The target is a CULT domain-containing protein from Rhodospirillales, possibly just one domain of it.

Target sequence: MLKDAEDTFVEDEVIDEESNELYCAACGHLVTRTDWRIAVDGAHEHTFFNPAGILFRVLSFKEAPGVVTAGEATTEFSWFDGHAWLIAYCEGCGIHLGWRFEGERVFFGLVKPKLTMIKPS

Starting binder: QSIEEMMIKWFKNKKNVEKVIKKLEPLKDDEEVRKMLEKLKELLKSDDDSDKIIKKRFEQLRKIFKYAKENLSKEHPELIEYLYYIPN

A model of the two together, with the target as the first chain:
Amino acid sequence: MLKDAEDTFVEDEVIDEESNELYCAACGHLVTRTDWRIAVDGAHEHTFFNPAGILFRVLSFKEAPGVVTAGEATTEFSWFDGHAWLIAYCEGCGIHLGWRFEGERVFFGLVKPKLTMIKPS
Amino acid sequence: QSIEEMMIKWFKNKKNVEKVIKKLEPLKDDEEVRKMLEKLKELLKSDDDSDKIIKKRFEQLRKIFKYAKENLSKEHPELIEYLYYIPN
């Protein structure tokens, strides 16, 4: 009598939903993944002040396929020496999510409270 | 480092503020922006480097950003978006 084998197969195959995914907190669009986190200048998270008086908690990722960028890259006012930046927006709803940085490497700085691990329904 | 300490450090460096003033130049045709920029430039000429004067530079620049966002966004949508999200 084969007990429990059938239940084990079904649960393992069905329940393994993504726990690494990060979504736009405003619209639920898939933006990036936690396993794409990187450290830049020694940290994954940085707190920055900008000239408009806005404080940003910025998480660094090597990839963020759920964003679109606008404008031309510029090195002016960059938080990361040697990197140009472009403003990055949610591809799903168009809100500001952060920046794409371009230098020795390309990475994305995304605003922590604008991301959620909570899957859209 | 506290938010106030970061603000003081940034606005104490007059070159930082001058770079932002330069980016605001396309808005000078507006009389209110011109007046507010003149006031900011006077705050930069002060020999007084006290935290009080440095905080006034911050407050004056915030007034300019707020005014421009509220009154000039239709005329200068890309510039004002850029200015609001300058990293540093």

Every structure and every change in binding described here is a computed prediction, not a measurement.

Q: How does a mutant with F to M at position 58 and L to N at position 61, both in helix 4, bind compared with the starting design?

A: It is predicted to bind more tightly, and becomes the best design so far. M58 gives up the phenylalanine's packing on target F49 and G53. But where leucine only grazed target P51, N61 hydrogen-bonds to that residue's backbone, and binder W10, I86 and N88 gain packing. An amide suits an exposed backbone carbonyl, though either edit could be responsible.

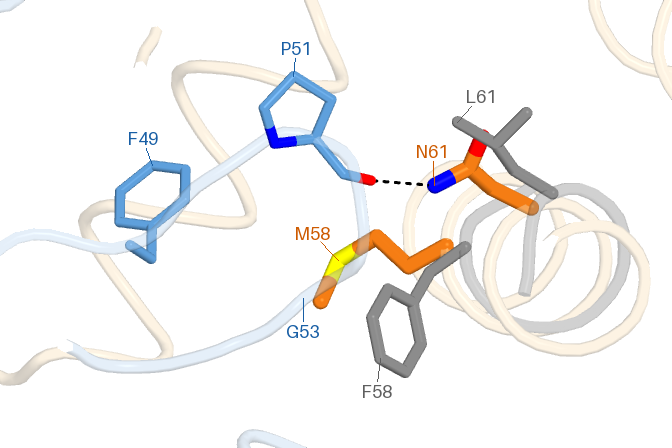
L to N at 61 and F to M at 58, with old side chains gray, new ones orange, and target F49, P51 and G53 blue. Throughout, dashed lines are the polar contacts of just the one model drawn; a bond that most other predictions lack is treated as absent in the text.

Q: Take N to T at position 13, K to Q at position 23 and I to M at position 86. Better binder, worse, or equivalent?

A: Better, by prediction, and all three edits carry forward. Loop position 13 stays off the target. Q23, in helix 2, trades a salt bridge with target E76 for a hydrogen bond and still lies against F77. M86, in the tail, keeps its backbone bond to target N50 and its packing on P51, F77 and W85. Flexible methionine may fit better there, but the contacts do not explain the gain.

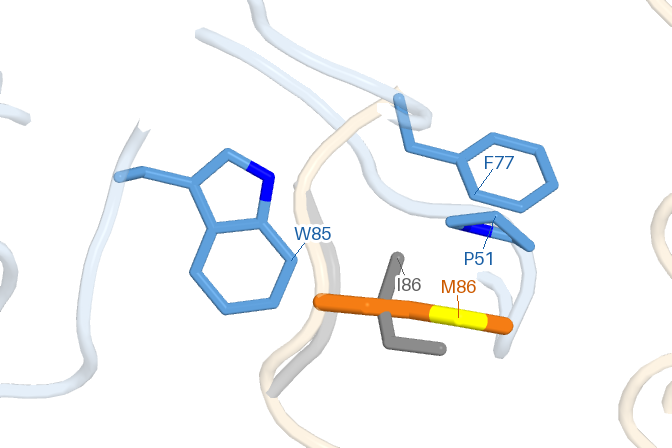
I to M at 86, beside target P51, F77 and W85.

Q: Would you say M to F at position 7, M to L at position 86 and P to V at position 87 tighten binding or loosen it?

A: They are predicted to loosen it greatly, leaving no reliable bound structure. M7, in helix 1, lay on target F49, while P87 nestled against target S78, W79, W85 and W99. Proline's rigid ring suits such a tryptophan cluster, so losing it may be costly, but the edits at 7 and 86 could also contribute.

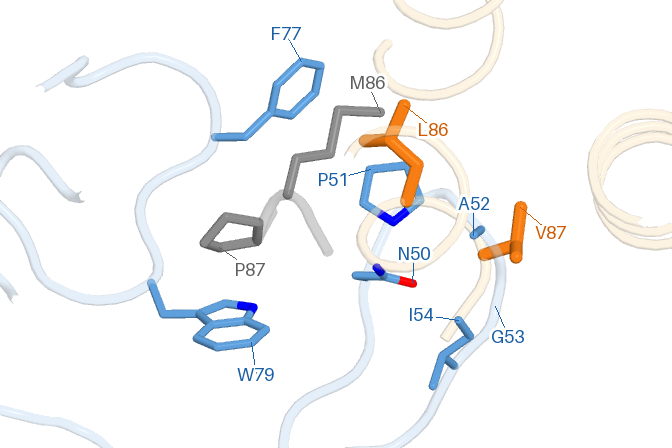
P to V at 87 and M to L at 86, overlaid on the earlier pose near target N50, P51, F77 and W79.

Q: How does a mutant with M to T at position 7 and Y to E at position 82 compare with the best design so far?

A: Its predicted binding is far weaker. T7 still reaches target F49. In helix 5, however, E82 only brushes target W85 and I87, whereas tyrosine packed against W85. Binder N88 also lets go of target F49. A carboxylate is probably a poor partner for this nonpolar patch, and threonine offers less surface than methionine.

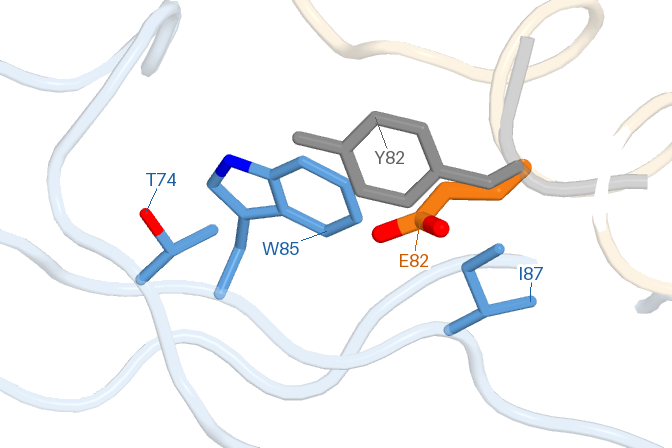
Y to E at 82, near target T74, W85 and I87.

Q: Evaluate W to Y at position 10 with F to L at position 65: better, worse, or equivalent?

A: Much worse in the prediction, which finds no dependable binding position. W10, in helix 1, spanned target F49, P51 and F77, and F65, in helix 4, covered target P51 and A52. Both replacements are smaller, and plausibly leave gaps around the target's P51 loop.

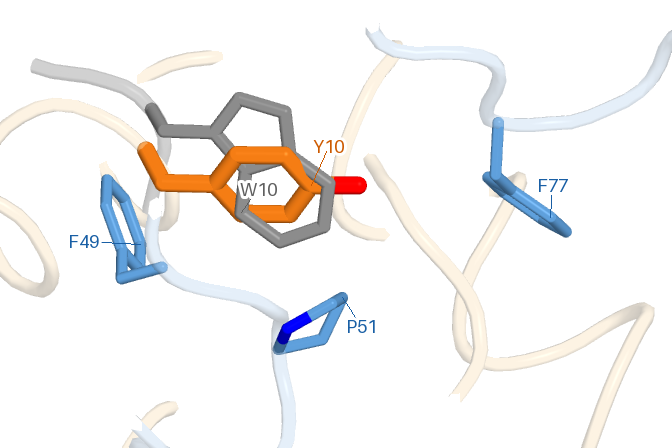
W to Y at 10, with target F49, P51 and F77.

Q: Could you tell me whether V to Y at position 20 and L to Y at position 83 give a tighter or looser binder?

A: A far looser one is predicted. Y20, in helix 2, keeps valine's contact with target P51 but not F77, and binder W10 loses both. Y83, in helix 5, loses leucine's faint contact with target N50 and A52. The added bulk may push W10 out of place.

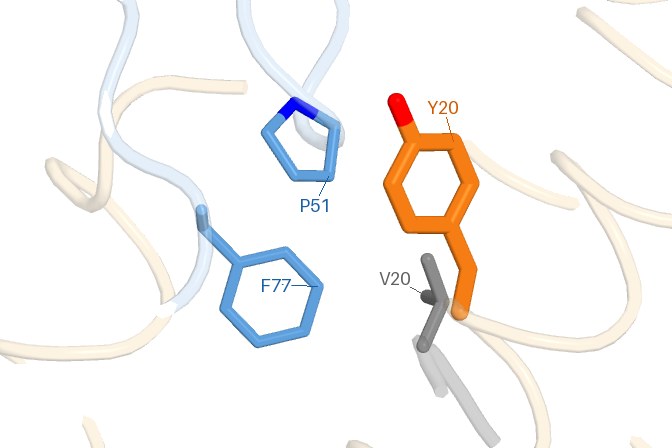
V to Y at 20, next to target P51 and F77.

Q: What happens to binding with E to D at position 81 and Y to R at position 82, both in helix 5?

A: It is predicted to tighten, making this mutant the best design so far. The shorter D81 still packs on target Y89 and hydrogen-bonds to it. R82 keeps the contact with target W85 and adds T74, while binder M7 gains target G53. Arginine is long and can lie flat on a tryptophan, which may explain why it fits where glutamate seemed not to. Neither edit is tested alone.

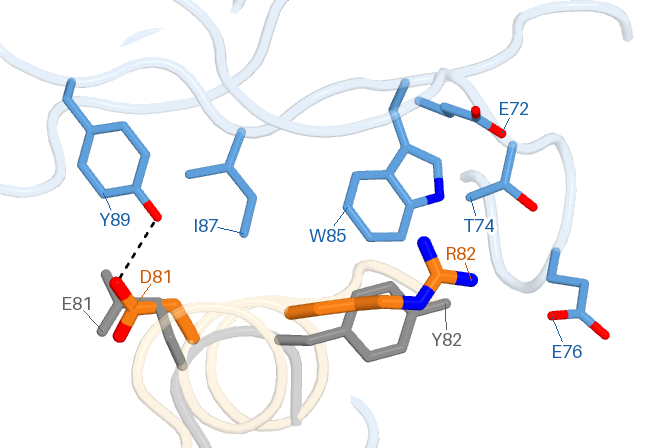
Y to R at 82 and E to D at 81, with target residues including T74, W85 and Y89.

Q: Consider N to A at position 16, Q to K at position 60 and E to L at position 78. Better, worse, or equivalent?

A: Far worse, as modelled. None of the original residues held the target steadily. A16, in helix 2, now meets target P51 and F77, L78, in helix 5, meets target A70, and K60, in helix 4, stays clear. Yet binder I3 loses target L55, and M7 loses F49 and G53. Helix 1 seems to shift, at a cost the new contacts do not repay.

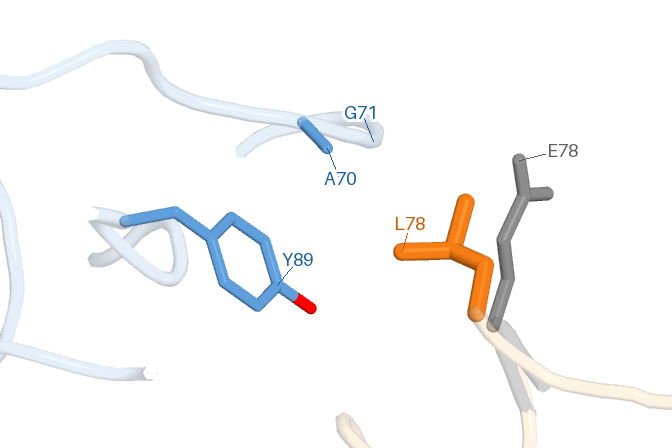
E to L at 78, near target A70, G71 and Y89.

Q: Would you expect tighter or looser binding from K to R at position 9, E to K at position 18 and Y to I at position 84?

A: Neither: predicted binding is about the same, so the edits are not kept. Positions 9 and 18, in helices 1 and 2, stay off the target. I84, in helix 5, loses the ring's packing on target I54 but keeps the backbone hydrogen bond to N50, suggesting the ring is dispensable.

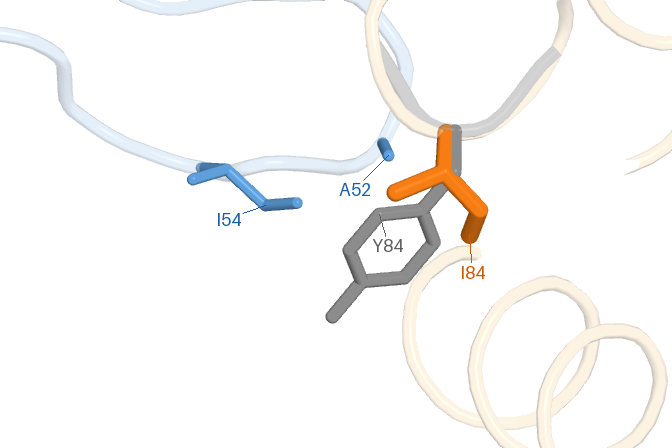
Y to I at 84, beside target A52 and I54.

Q: How does a mutant with E to K at position 38, S to D at position 46 and E to L at position 78 compare with the best design so far?

A: It is expected to bind about equally well. Positions 38, in helix 3, and 46, in a loop, make no lasting target contact. L78 again rests on target A70, and binder M7 picks up L55, with no evident benefit.

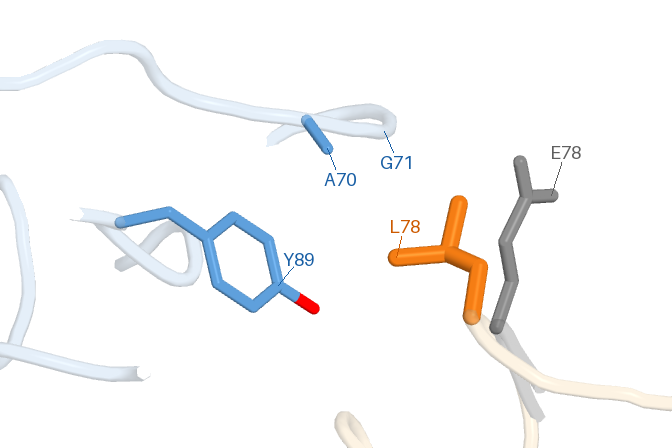
E to L at 78, shown with target A70, G71 and Y89.

Q: Evaluate K to R at position 9 with S to D at position 46: better, worse, or equivalent?

A: Equivalent, by prediction. Neither position engages the target before or after, and arginine preserves lysine's charge.

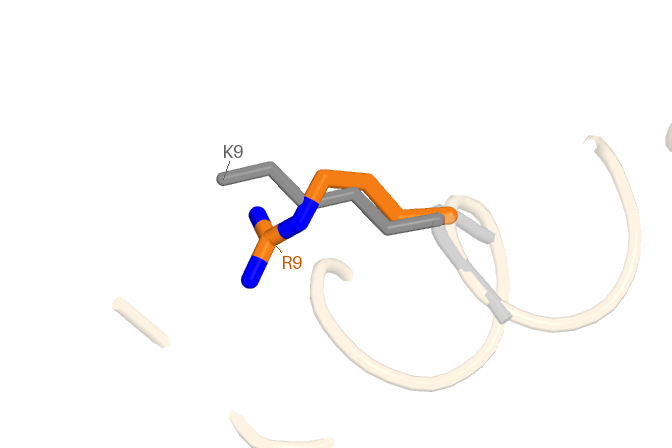
K to R at 9, with no target residue close enough to draw.

Q: Would you tell me whether K to R at position 9 with Q to K at position 60 binds more tightly or more loosely?

A: Far more loosely, the prediction says. R9 now touches target F49, but binder I3 loses L55, and M7 loses F49 and G53. The same losses appeared in the other mutant carrying K60, whereas R9 is tolerated elsewhere. That points to K60, which has no steady target contact and presumably acts through the binder's fold or orientation.

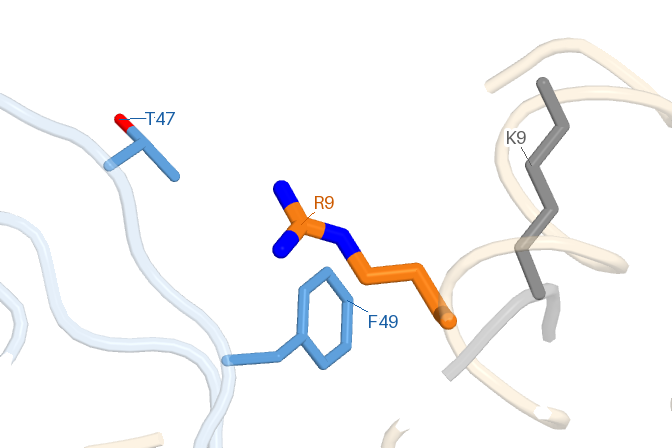
K to R at 9, with the old binder overlaid on the new pose near target T47 and F49.

Q: How does binding respond to H to Y at position 76 and E to L at position 78?

A: It is predicted to stay much the same. Loop position 76 remains off the target, and L78 once more meets target A70. An alanine at the edge of the site probably offers too little surface to matter.

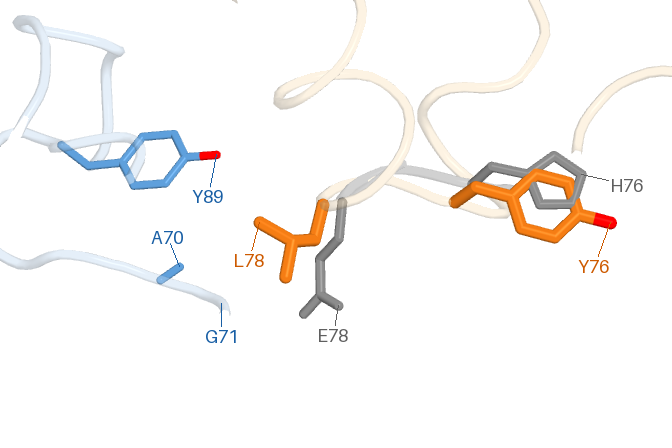
E to L at 78 and H to Y at 76, near target A70, G71 and Y89.

Q: Take F to Y at position 11 and R to N at position 62. Better, worse, or equivalent?

A: Equivalent, as computed. In helix 1, F11 only skimmed target P51, while Y11 hydrogen-bonds to the backbone of N50 and P51. Position 62, in helix 4, touches the target lightly either way, and binder M7 loses target G53. The new bonds may merely repay the cost of stripping water from the hydroxyl.

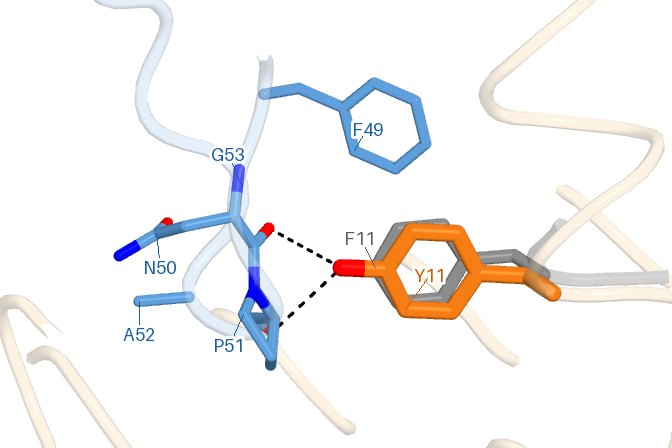
F to Y at 11, facing target F49, N50, P51, A52 and G53.

Q: Would you expect Y to F at position 84 and Y to P at position 85 to tighten binding or loosen it?

A: The prediction is much looser binding, with no trustworthy bound structure. Y85 packed on target F56 and H96 and made a backbone hydrogen bond with W99. Proline removes the aromatic ring, lacks a backbone NH and may distort the end of helix 5. It is the likelier cause, since position 84 accepts even isoleucine.

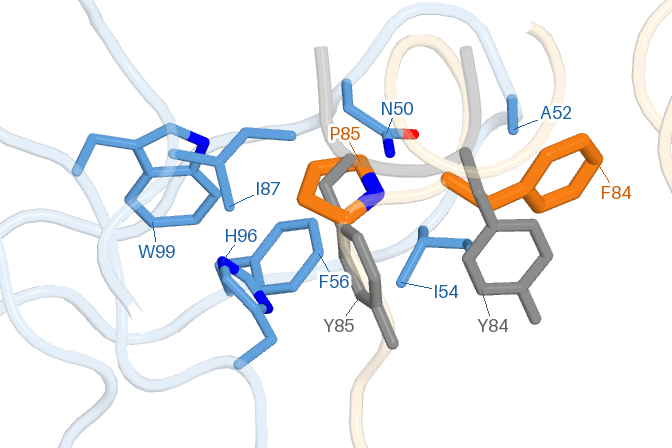
Y to P at 85 and Y to F at 84, with target residues including N50, F56, H96 and W99.

Q: How does a mutant with M to L at position 7, K to R at position 9 and N to A at position 16 compare with the best design so far?

A: Its predicted binding is far weaker. L7 keeps target F49 but loses G53, and positions 9 and 16 make no steady contact. Branched leucine may fit less well than methionine, although a lost G53 contact was tolerated before, and A16 could contribute.

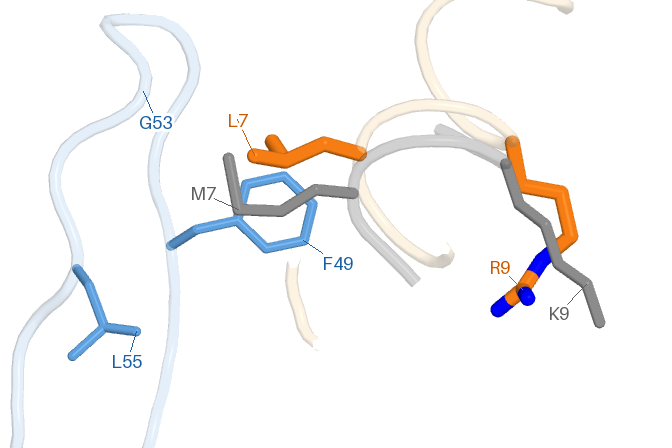
M to L at 7 and K to R at 9, near target F49, G53 and L55.

Q: Evaluate M to L at position 7 with Y to L at position 84: better, worse, or equivalent?

A: Predicted to be far worse. L7 again loses target G53. L84 loses target I54 but keeps its backbone bond to N50, just as the tolerated isoleucine did. Suspicion therefore falls on position 7, where phenylalanine, threonine and leucine all appear only in much weaker predicted binders.

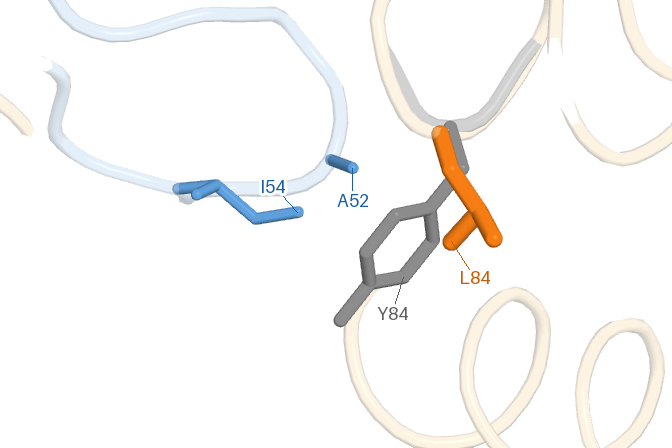
Y to L at 84, beside target A52 and I54.

Q: Could you tell me whether I to K at position 3 and V to E at position 20 bind the target more tightly or more loosely?

A: Much more loosely, according to the prediction. I3, early in helix 1, covered target T47, F49 and L55, whereas K3 meets G53 and L55. E20 presses on target P51, which valine only grazed. Both edits put charge against nonpolar surface, a likely penalty.

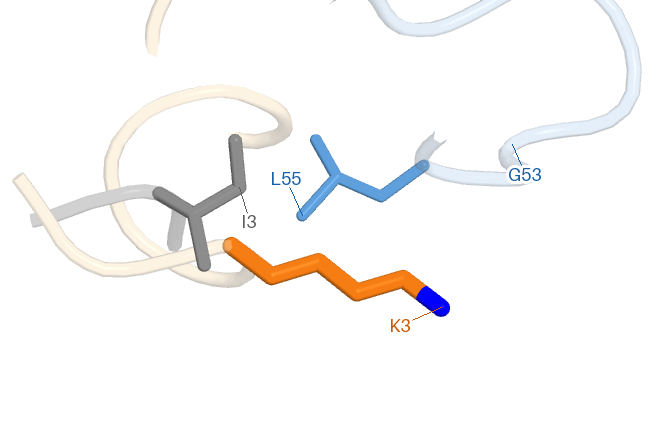
I to K at 3, with the old binder overlaid on the new pose near target G53 and L55.

The best design overall carries T13, Q23, M58, N61, D81, R82 and M86. It is predicted to bind far better than the starting design, with a confidently modelled interface.

Final binder: QSIEEMMIKWFKTKKNVEKVIKQLEPLKDDEEVRKMLEKLKELLKSDDDSDKIIKKRMEQNRKIFKYAKENLSKEHPELIDRLYYMPN

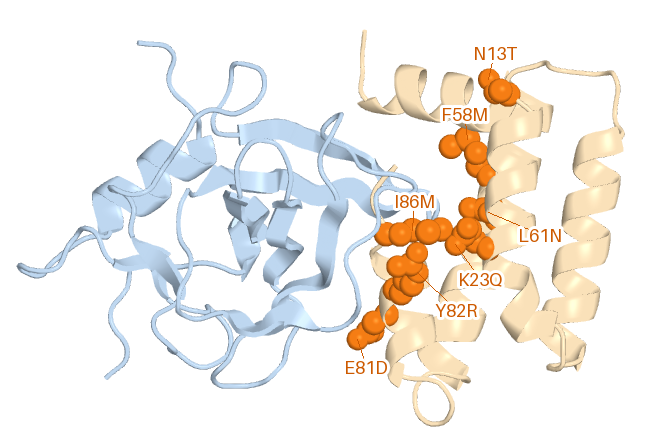
The whole final complex, with the target pale blue, the binder pale orange, and side chains that differ from the start as orange spheres.

What does this target want? The predictions favor nonpolar cover over its surface from F49 to L55 and over F77: isoleucine at binder position 3, methionine at 7, and large aromatics at 10 and 65, with a small valine at 20 and an asparagine at 61 to bond with the target's P51 backbone. They also favor a binder tail of Y85, M86, P87 and N88, which fits among the target's aromatic rings and, together with position 84, supplies backbone hydrogen bonds. Just before it, an acid at 81 pairs with target Y89, and a long or flat side chain at 82 lies on target W85.

The predictions argue against charge at binder positions 3 and 20, bulk at 20, glutamate at 82, proline at 85, lysine at 60, and replacing M7, W10, F65 or P87, though each of these lessons comes from combined edits. Extra contacts at 11 and 78 bring no predicted gain, so preserving the central packing appears to matter more than adding to it.